Interviewer: The target is the metazoan 5'-deoxynucleotidase HDDC2: MTSNVTKLLEFMSKIGQLKRVKRTGWVLRRVQEPESVSDHMYRMAIMSMLLTPEKYPNIDKERCIKLALVHDMAECIVGDIAPADGISKEEKHKREQNAMSELGDLIADEETQKEIHGLWEEYEHQSSEEAKVVKDLDRFEMVLQAHEYEVQENRPGELQDFFDSTKGKFQHPGVQEWVDQLYSNRDKHLQTKSSHNPKKQKLDRTSNTQATDSESS

The starting design is a 68-residue minibinder: MSAIRRDGPSSWTPELVDVFQRFSEENAPPGLPLPVDDDDETPEEEAEYLAFAARLDAALDEWERRNR

The predicted pose of the binder on its target:
């Protein structure tokens, strides 16, 4: 016989798997210590706390915190599904919906079960202004992380695809302001590394002469 | 799909990730960034991703067969 507390411990253990599910995008780019899904969700929740009433007067930031913590919960069961997996959006949605139902069945308190499921659906359908802000935070957390990896691993510009895929998609002025500053910081980092890069000096020599052949340094 | 790839890219060997990266550089659809999972894709973009994924899966199967 399975008690309600035994089921809650199973729920907690399943959620704990988010600490071990690596974010697929970083794995595919050979990031040395890729963040987990829970790492990503946690930082989004903290970013939600930074939404000020003056910039976001009609946004319930406490709801944004909950949305950040719930939106990827299904990944503890289905993993971080990426384009390289060849799974359609419809099939991904079905797998995630089934995972959320499995998680919810472990929660005896119906009010809590409905809240968690409802938050997941709210994000999935982008059905509130809070969900739309959290989508901006999802994109922003990703590009912030990409820049941090470029700096930490001395890989300037190598994660450009993550910036290209989100360009022009940030909808909220407060997040756009953060993005603009991030882009400025990244541009400065790229310029500094380019100025000290031996390839830049070698490239200048090559453009001045036809010595592209056997002469190496 | 081979057993190694069944659990998704987070379980791939570094060698398999290298094959993915080389294949993507040579064969990714023009103007379509990879590998971002963003549910904003248009139906046309999704179709291109799925077609790319099918070719990728075949290339990874062939590589694993040669290097088993």
């Amino acid at each position: 016989m399975t008690s309600n507390v035994t089921k809650l411990l199973e729920f907690m253990s399943k959620i704990g798997q988010l600490k071990r599910v690596k974010r697929t995008g970083w794995v595919l780019r050979r990031v040395q210590e890729p963040e987990s899904v829970s790492d990503h969700m946690y930082r989004m929740a903290i970013m939600s706390m930074l939404l000020t009433p003056e910039k976001y007067p009609n946004i319930d930031k406490e709801r944004c915190i909950k949305l950040a913590l719930v939106h990827d919960m299904a990944e503890c069961i289905v993993g971080d599904i990426a384009p390289a997996d060849g799974i359609s959006k419809e099939e991904k949605h079905k797998r995630e919906q089934n995972a959320m139902s499995e998680l919810g069945d472990l929660i005896a308190d119906e009010e809590t079960q409905k809240e968690i499921h409802g938050l997941w659906e709210e994000y999935e359908h982008q059905s509130s202004e809070e969900a739309k802000v959290v989508k901006d935070l999802d994109r922003f957390e990703m590009v912030l992380q990409a820049h941090e990896y470029e700096v930490q691993e001395n890989r300037p510009g190598e994660l450009q695809d993550f910036f290209d895929s989100t360009k022009g998609k940030f909808q909220h002025p407060g997040v756009q302001e953060w993005v603009d500053q991030l882009y400025s910081n990244r541009d400065k980092h790229l310029q500094t590394k380019s100025s000290h890069n031996p390839k830049k000096q070698k490239l200048d020599r090559t453009s001045n002469t036809q010595a592209t052949d056997s002469e190496s340094s | 799909m081979s057993a190694i790839r069944r659990d998704g890219p987070s379980s791939w060997t570094p060698e398999l990730v290298d094959v993915f990266q080389r294949f993507s550089e040579e064969n990714a659809p023009p103007g379509l960034p990879l590998p971002v999972d963003d549910d904003d894709e248009t139906p046309e973009e999704e179709a291109e991703y799925l077609a790319f994924a099918a070719r990728l899966d075949a290339a990874l199967d062939e590589w694993e067969r040669r290097n088993r």

Where does it sit?

Designer: The binder's W12 and second helix lie against the target's V27, L28 and R30 patch. A long binder loop crosses target M142 and F162, then offers a run of acidic side chains to target K89, K92, R139 and K169. The third helix covers the target stretch from P83 to K89. All structures and outcomes here are computed, with no measurements behind them. Each mutant is compared with the reference, meaning the best design so far.

Interviewer: What does P14T do to the strength of the complex?

Designer: Nothing notable, by prediction. P14, in the second helix, only grazes target R30, and threonine makes no lasting contact. The starting design remains the reference.

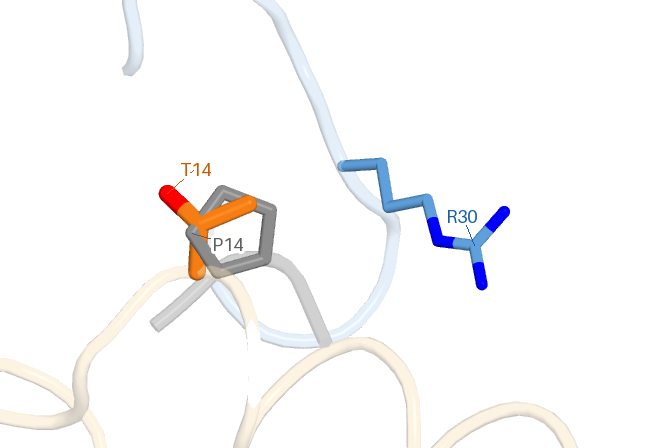
P14T near target R30, with the old side chain gray, the new one orange and the target residue blue. Here and below, any dashes link polar atoms that lie close in one sampled model; the description keeps to bonds found in a majority of the models.

Interviewer: Does the binder bind the target better with P14E?

Designer: Yes, it is predicted to, and this mutant becomes the reference. Glutamate has no steady target partner either, so its own contacts don't explain the gain. The binder shifts: its W12 gains a hydrogen bond to target D85 and its P33 meets target D161, while its P9 leaves target T24 and L28.

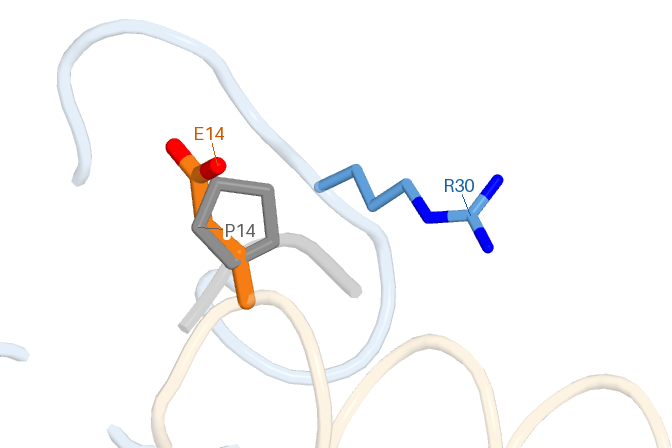
P14E, shown with target R30.

Interviewer: Does P35L compromise binding relative to the reference?

Designer: No, it's a predicted improvement, and it is kept. In the reference, this loop proline rests on target P83. Leucine instead reaches target L28, R29, D161 and F162, plausibly tying two parts of the site together with one nonpolar side chain. Binder L34 also gains a backbone-to-backbone hydrogen bond with target A84, and binder D38 pairs with target K135 and R139.

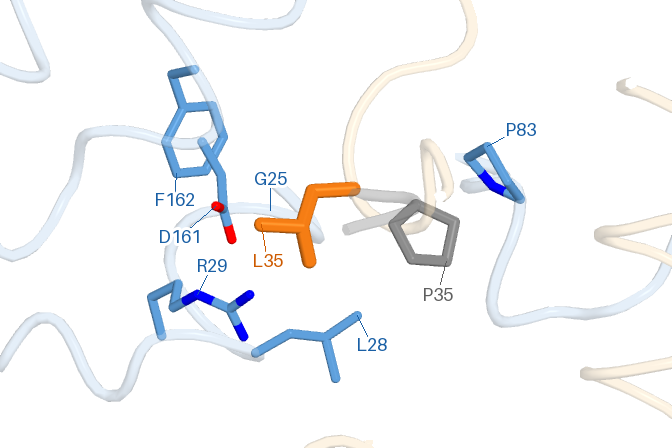
P35L among target G25, L28, R29, P83, D161 and F162.

Interviewer: Is binding impaired by F20Y?

Designer: Yes, severely, in the prediction. F20, in the second helix, lies against target L28 and A84, whereas tyrosine keeps only L28. The binder shifts and its W12 loses the bond to target D85. The added hydroxyl may be hard to accommodate in this nonpolar spot.

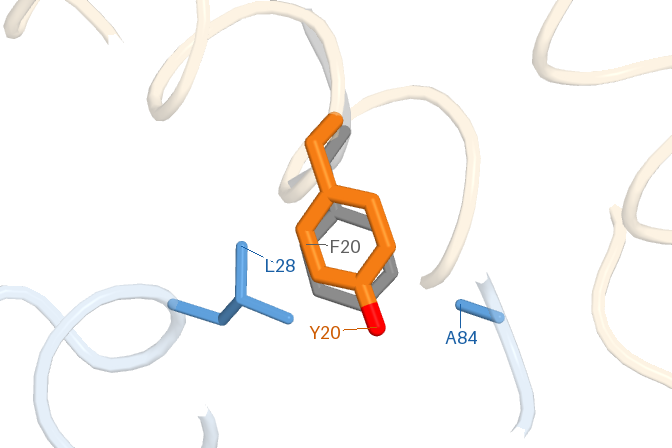
F20Y beside target L28 and A84, with the old binder laid onto the new pose.

Interviewer: What does V36R do to the strength of the complex?

Designer: It weakens the modelled complex. This loop valine sits against target M142 and F162, and arginine leaves both for target P83. Binder L34 also loses its backbone bond to target A84. A long, charged side chain seems a poor match for that hydrophobic patch.

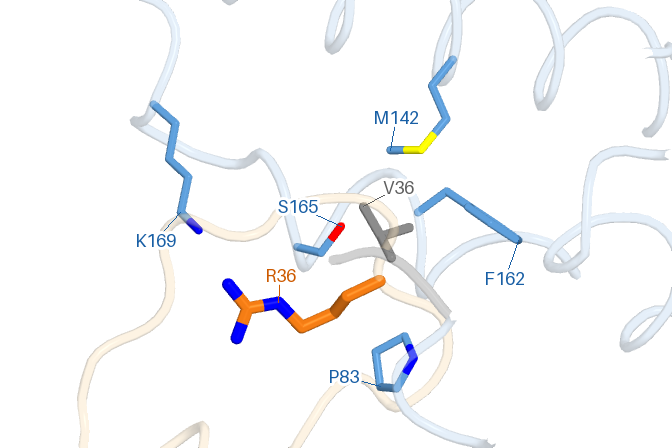
V36R with target P83, M142, F162, S165 and K169.

Interviewer: Does the binder bind better with L35I?

Designer: No, predicted binding is about the same, so leucine stays. Isoleucine keeps target L28, R29 and F162 and trades target D161 for G25. Either branching pattern appears able to fill the space.

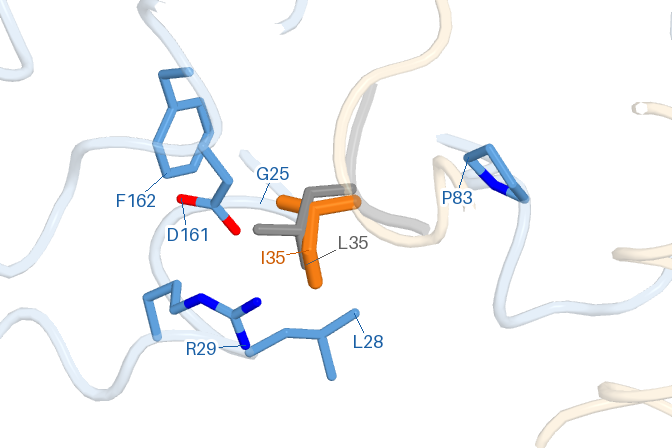
L35I among target G25, L28, R29, P83, D161 and F162.

Interviewer: Does Y49R compromise binding relative to the reference?

Designer: No, computed binding improves, and the reference is now P14E/P35L/Y49R. Tyrosine, in the third helix, leans on target P83. Arginine keeps that contact and adds hydrogen bonds to the backbone of target P83 and I87. Its guanidinium group is a good donor for backbone carbonyls, which probably accounts for the gain. In the binder's loop, D38 releases target K135 and R139, while D39 picks up the latter.

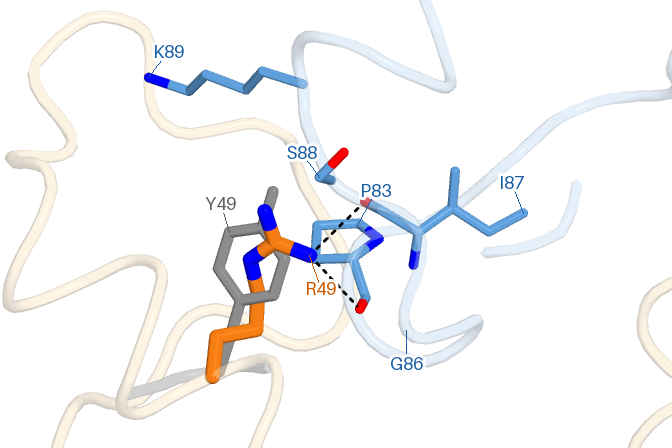
Y49R alongside target P83, G86, I87, S88 and K89.

Interviewer: Is binding impaired by E41W?

Designer: Yes, it is expected to suffer. This loop glutamate lies against target K89, and tryptophan touches target P83 as well. However, binder D39 and D40 lose their salt bridges to target R139 and K169, respectively. The bulky ring may unsettle the acidic loop.

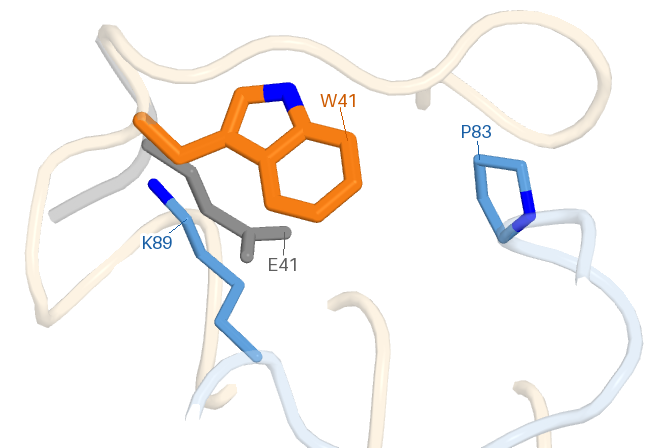
E41W with target P83 and K89.

Interviewer: What does D38E do to the strength of the complex?

Designer: Nothing notable is predicted, so aspartate stays. Both acids form a salt bridge with target K169 and a backbone hydrogen bond to target K89. The loop apparently absorbs the extra length.

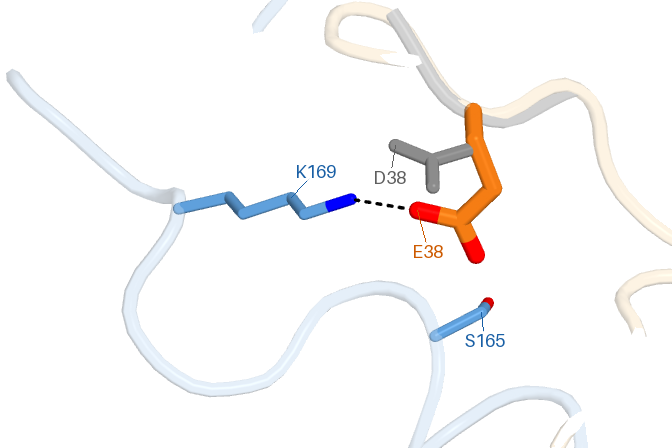
D38E near target S165 and K169.

Interviewer: Does the binder bind better with A53F?

Designer: No, predicted binding is far worse. A53, in the third helix, just brushes target A84 and G86. Phenylalanine presses against both and against target P83, while binder L34 loses its packing against target A84. The ring may crowd a place where the two proteins already sit close.

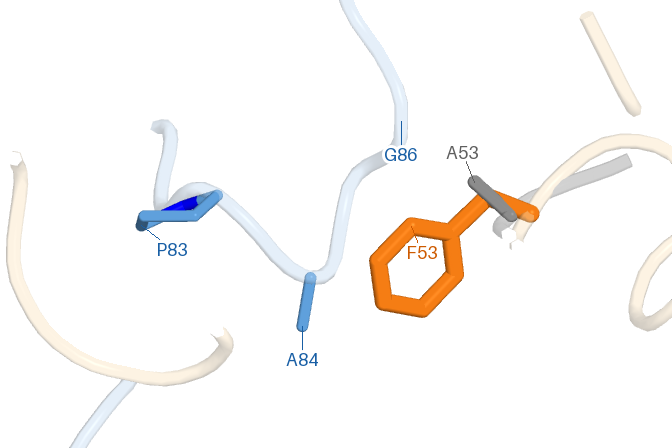
A53F facing target P83, A84 and G86.

Interviewer: Does A53Q compromise binding relative to the reference?

Designer: Yes, heavily, as modelled. Glutamine hydrogen-bonds to the backbone of target A84 and touches target D85 and G86. But binder R49 loses its bond to the backbone of target P83, and binder Q21 its bond to target R30. With both an aromatic and a polar replacement faring badly, size is the likely problem.

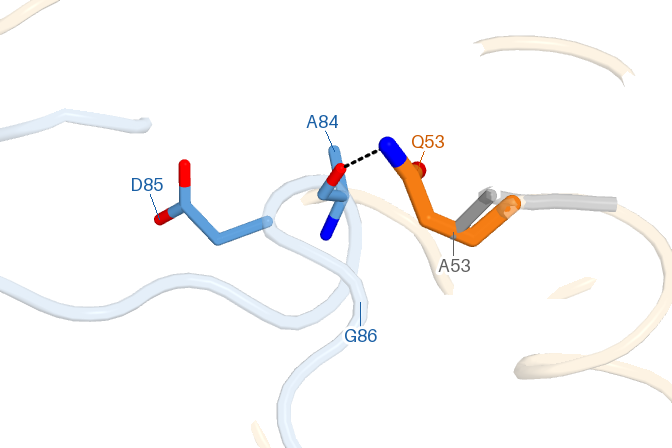
A53Q facing target A84, D85 and G86.

Interviewer: Is binding impaired by F20M?

Designer: Yes, the predicted loss is large. Methionine hardly reaches target L28 and gives up target A84. Binder W12 loses its bond to target D85, and binder V17 comes off target V27. A flexible chain probably can't supply the ring's broad, firm surface.

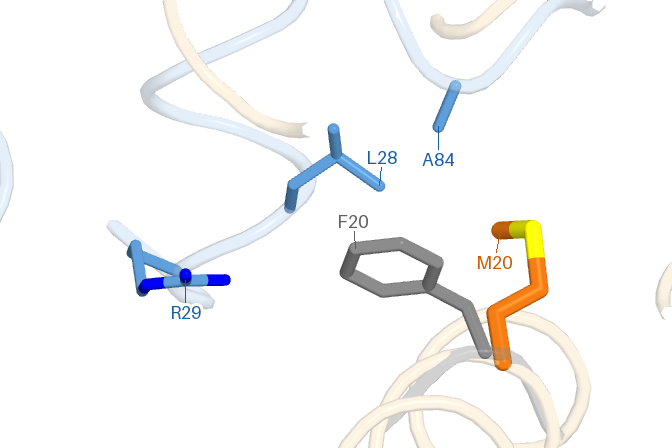
F20M with target L28, R29 and A84.

Interviewer: What does W12F do to the strength of the complex?

Designer: It weakens it, according to the prediction. This loop tryptophan rests on target L28 and hydrogen-bonds to target D85. Phenylalanine touches target V27 instead. It is smaller and lacks the indole NH donor, and either difference could matter.

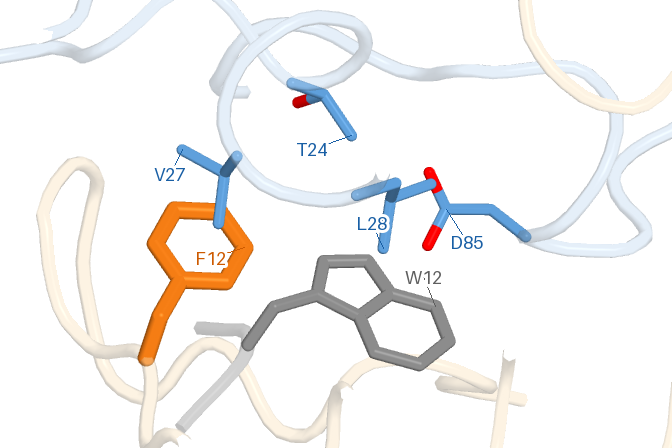
W12F among target T24, V27, L28 and D85.

Interviewer: Does the binder bind better with F20L?

Designer: No, computed binding is much worse. Leucine holds on to target L28 but not A84, and binder V17 again leaves target V27. Being hydrophobic doesn't seem to be enough here without the ring's reach and shape.

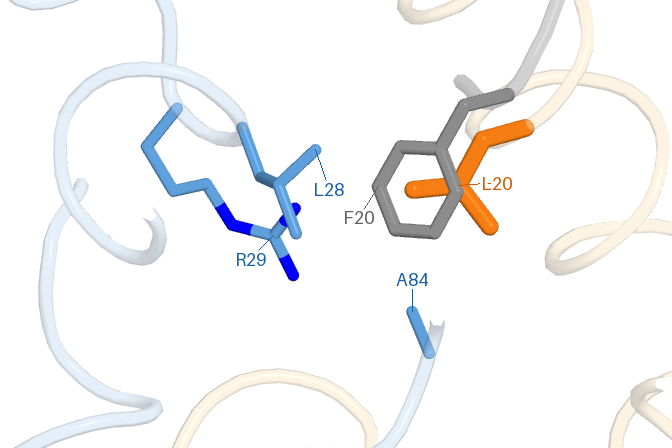
F20L with target L28, R29 and A84.

Interviewer: Does P9S compromise binding relative to the reference?

Designer: No, it is predicted to match it, and the swap isn't carried forward. This loop proline skims target G79, and serine only skims target V21, K22 and T24, so the position looks peripheral. Binder D40 loses its salt bridge to target K169, which suggests that this bridge alone isn't decisive.

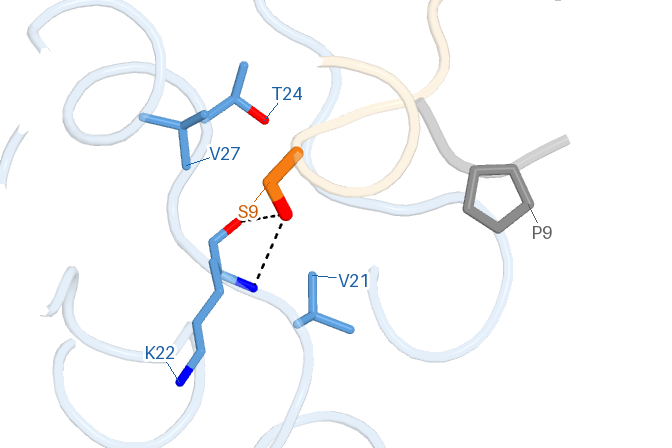
P9S near target V21, K22, T24 and V27, with the old binder laid onto the new pose.

Interviewer: Is binding impaired by F20W?

Designer: Yes, predicted binding drops, though less steeply than with the other swaps at this position. Tryptophan keeps both target L28 and A84, which may be why. Lost contacts don't explain the drop itself; perhaps the larger ring fits less comfortably.

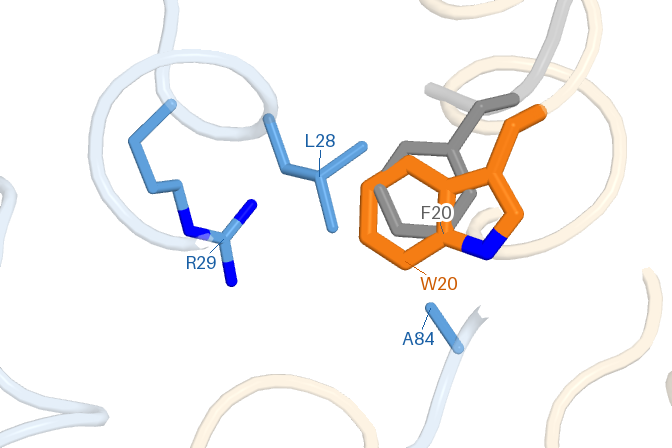
F20W with target L28, R29 and A84.

Interviewer: What does L56Y do to the strength of the complex?

Designer: It is expected to weaken it. L56, in the third helix, only grazes target A84, and tyrosine finds no stable partner on the target. Binder D40 loses its bridge to target K169, but that also happens harmlessly with P9S, so the contacts leave the cause unclear.

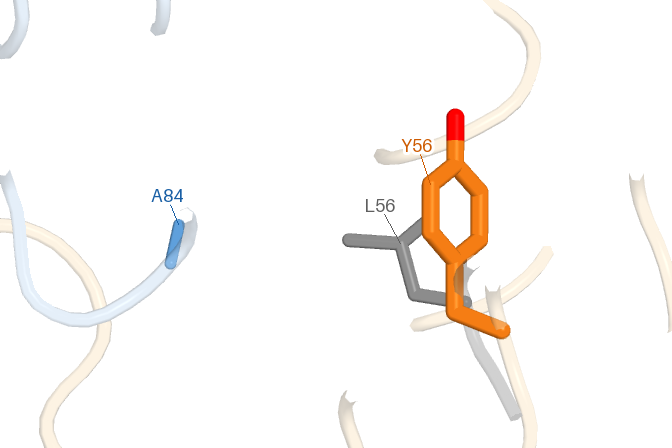
L56Y near target A84.

Interviewer: Which design comes out best overall?

Designer: P14E/P35L/Y49R, which is predicted to bind far better than the start and has a confidently modelled interface. Its sequence is: MSAIRRDGPSSWTEELVDVFQRFSEENAPPGLPLLVDDDDETPEEEAERLAFAARLDAALDEWERRNR

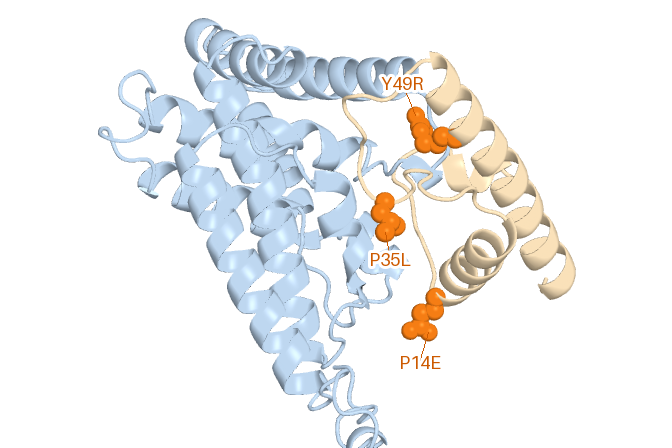
The whole final complex, with the target pale blue, the binder pale orange and the side chains of binder E14, L35 and R49 as orange spheres.

Interviewer: So what does this target want from a binder?

Designer: The predictions favor a hydrophobic cluster around target L28. That means phenylalanine at binder position 20, valine at 17, and tryptophan at 12, which also hydrogen-bonds to target D85. Beside them, binder D18 and Q21 make polar contacts with target R30.

In the binder's long loop, they favor leucine or isoleucine at 35 to span target L28 and F162, and valine at 36 against target M142 and F162, with the backbone of binder L34 bonded to target A84. Acids at binder positions 37 to 40 meet target K92, K135, R139 and K169, and either acid serves at 38.

In the third helix, they favor arginine at 49 to bond with the target's backbone, leucine at 50 over target G86 to S88, and a small alanine at 53. Glutamate at binder position 14 also helps, apparently indirectly.

The predictions argue against replacing binder F20, even with a close relative, and against phenylalanine at 12, arginine at 36, tryptophan at 41, bulk at 53 or tyrosine at 56. A larger side chain that touches more of the target can still cost its neighbors the contacts they already make.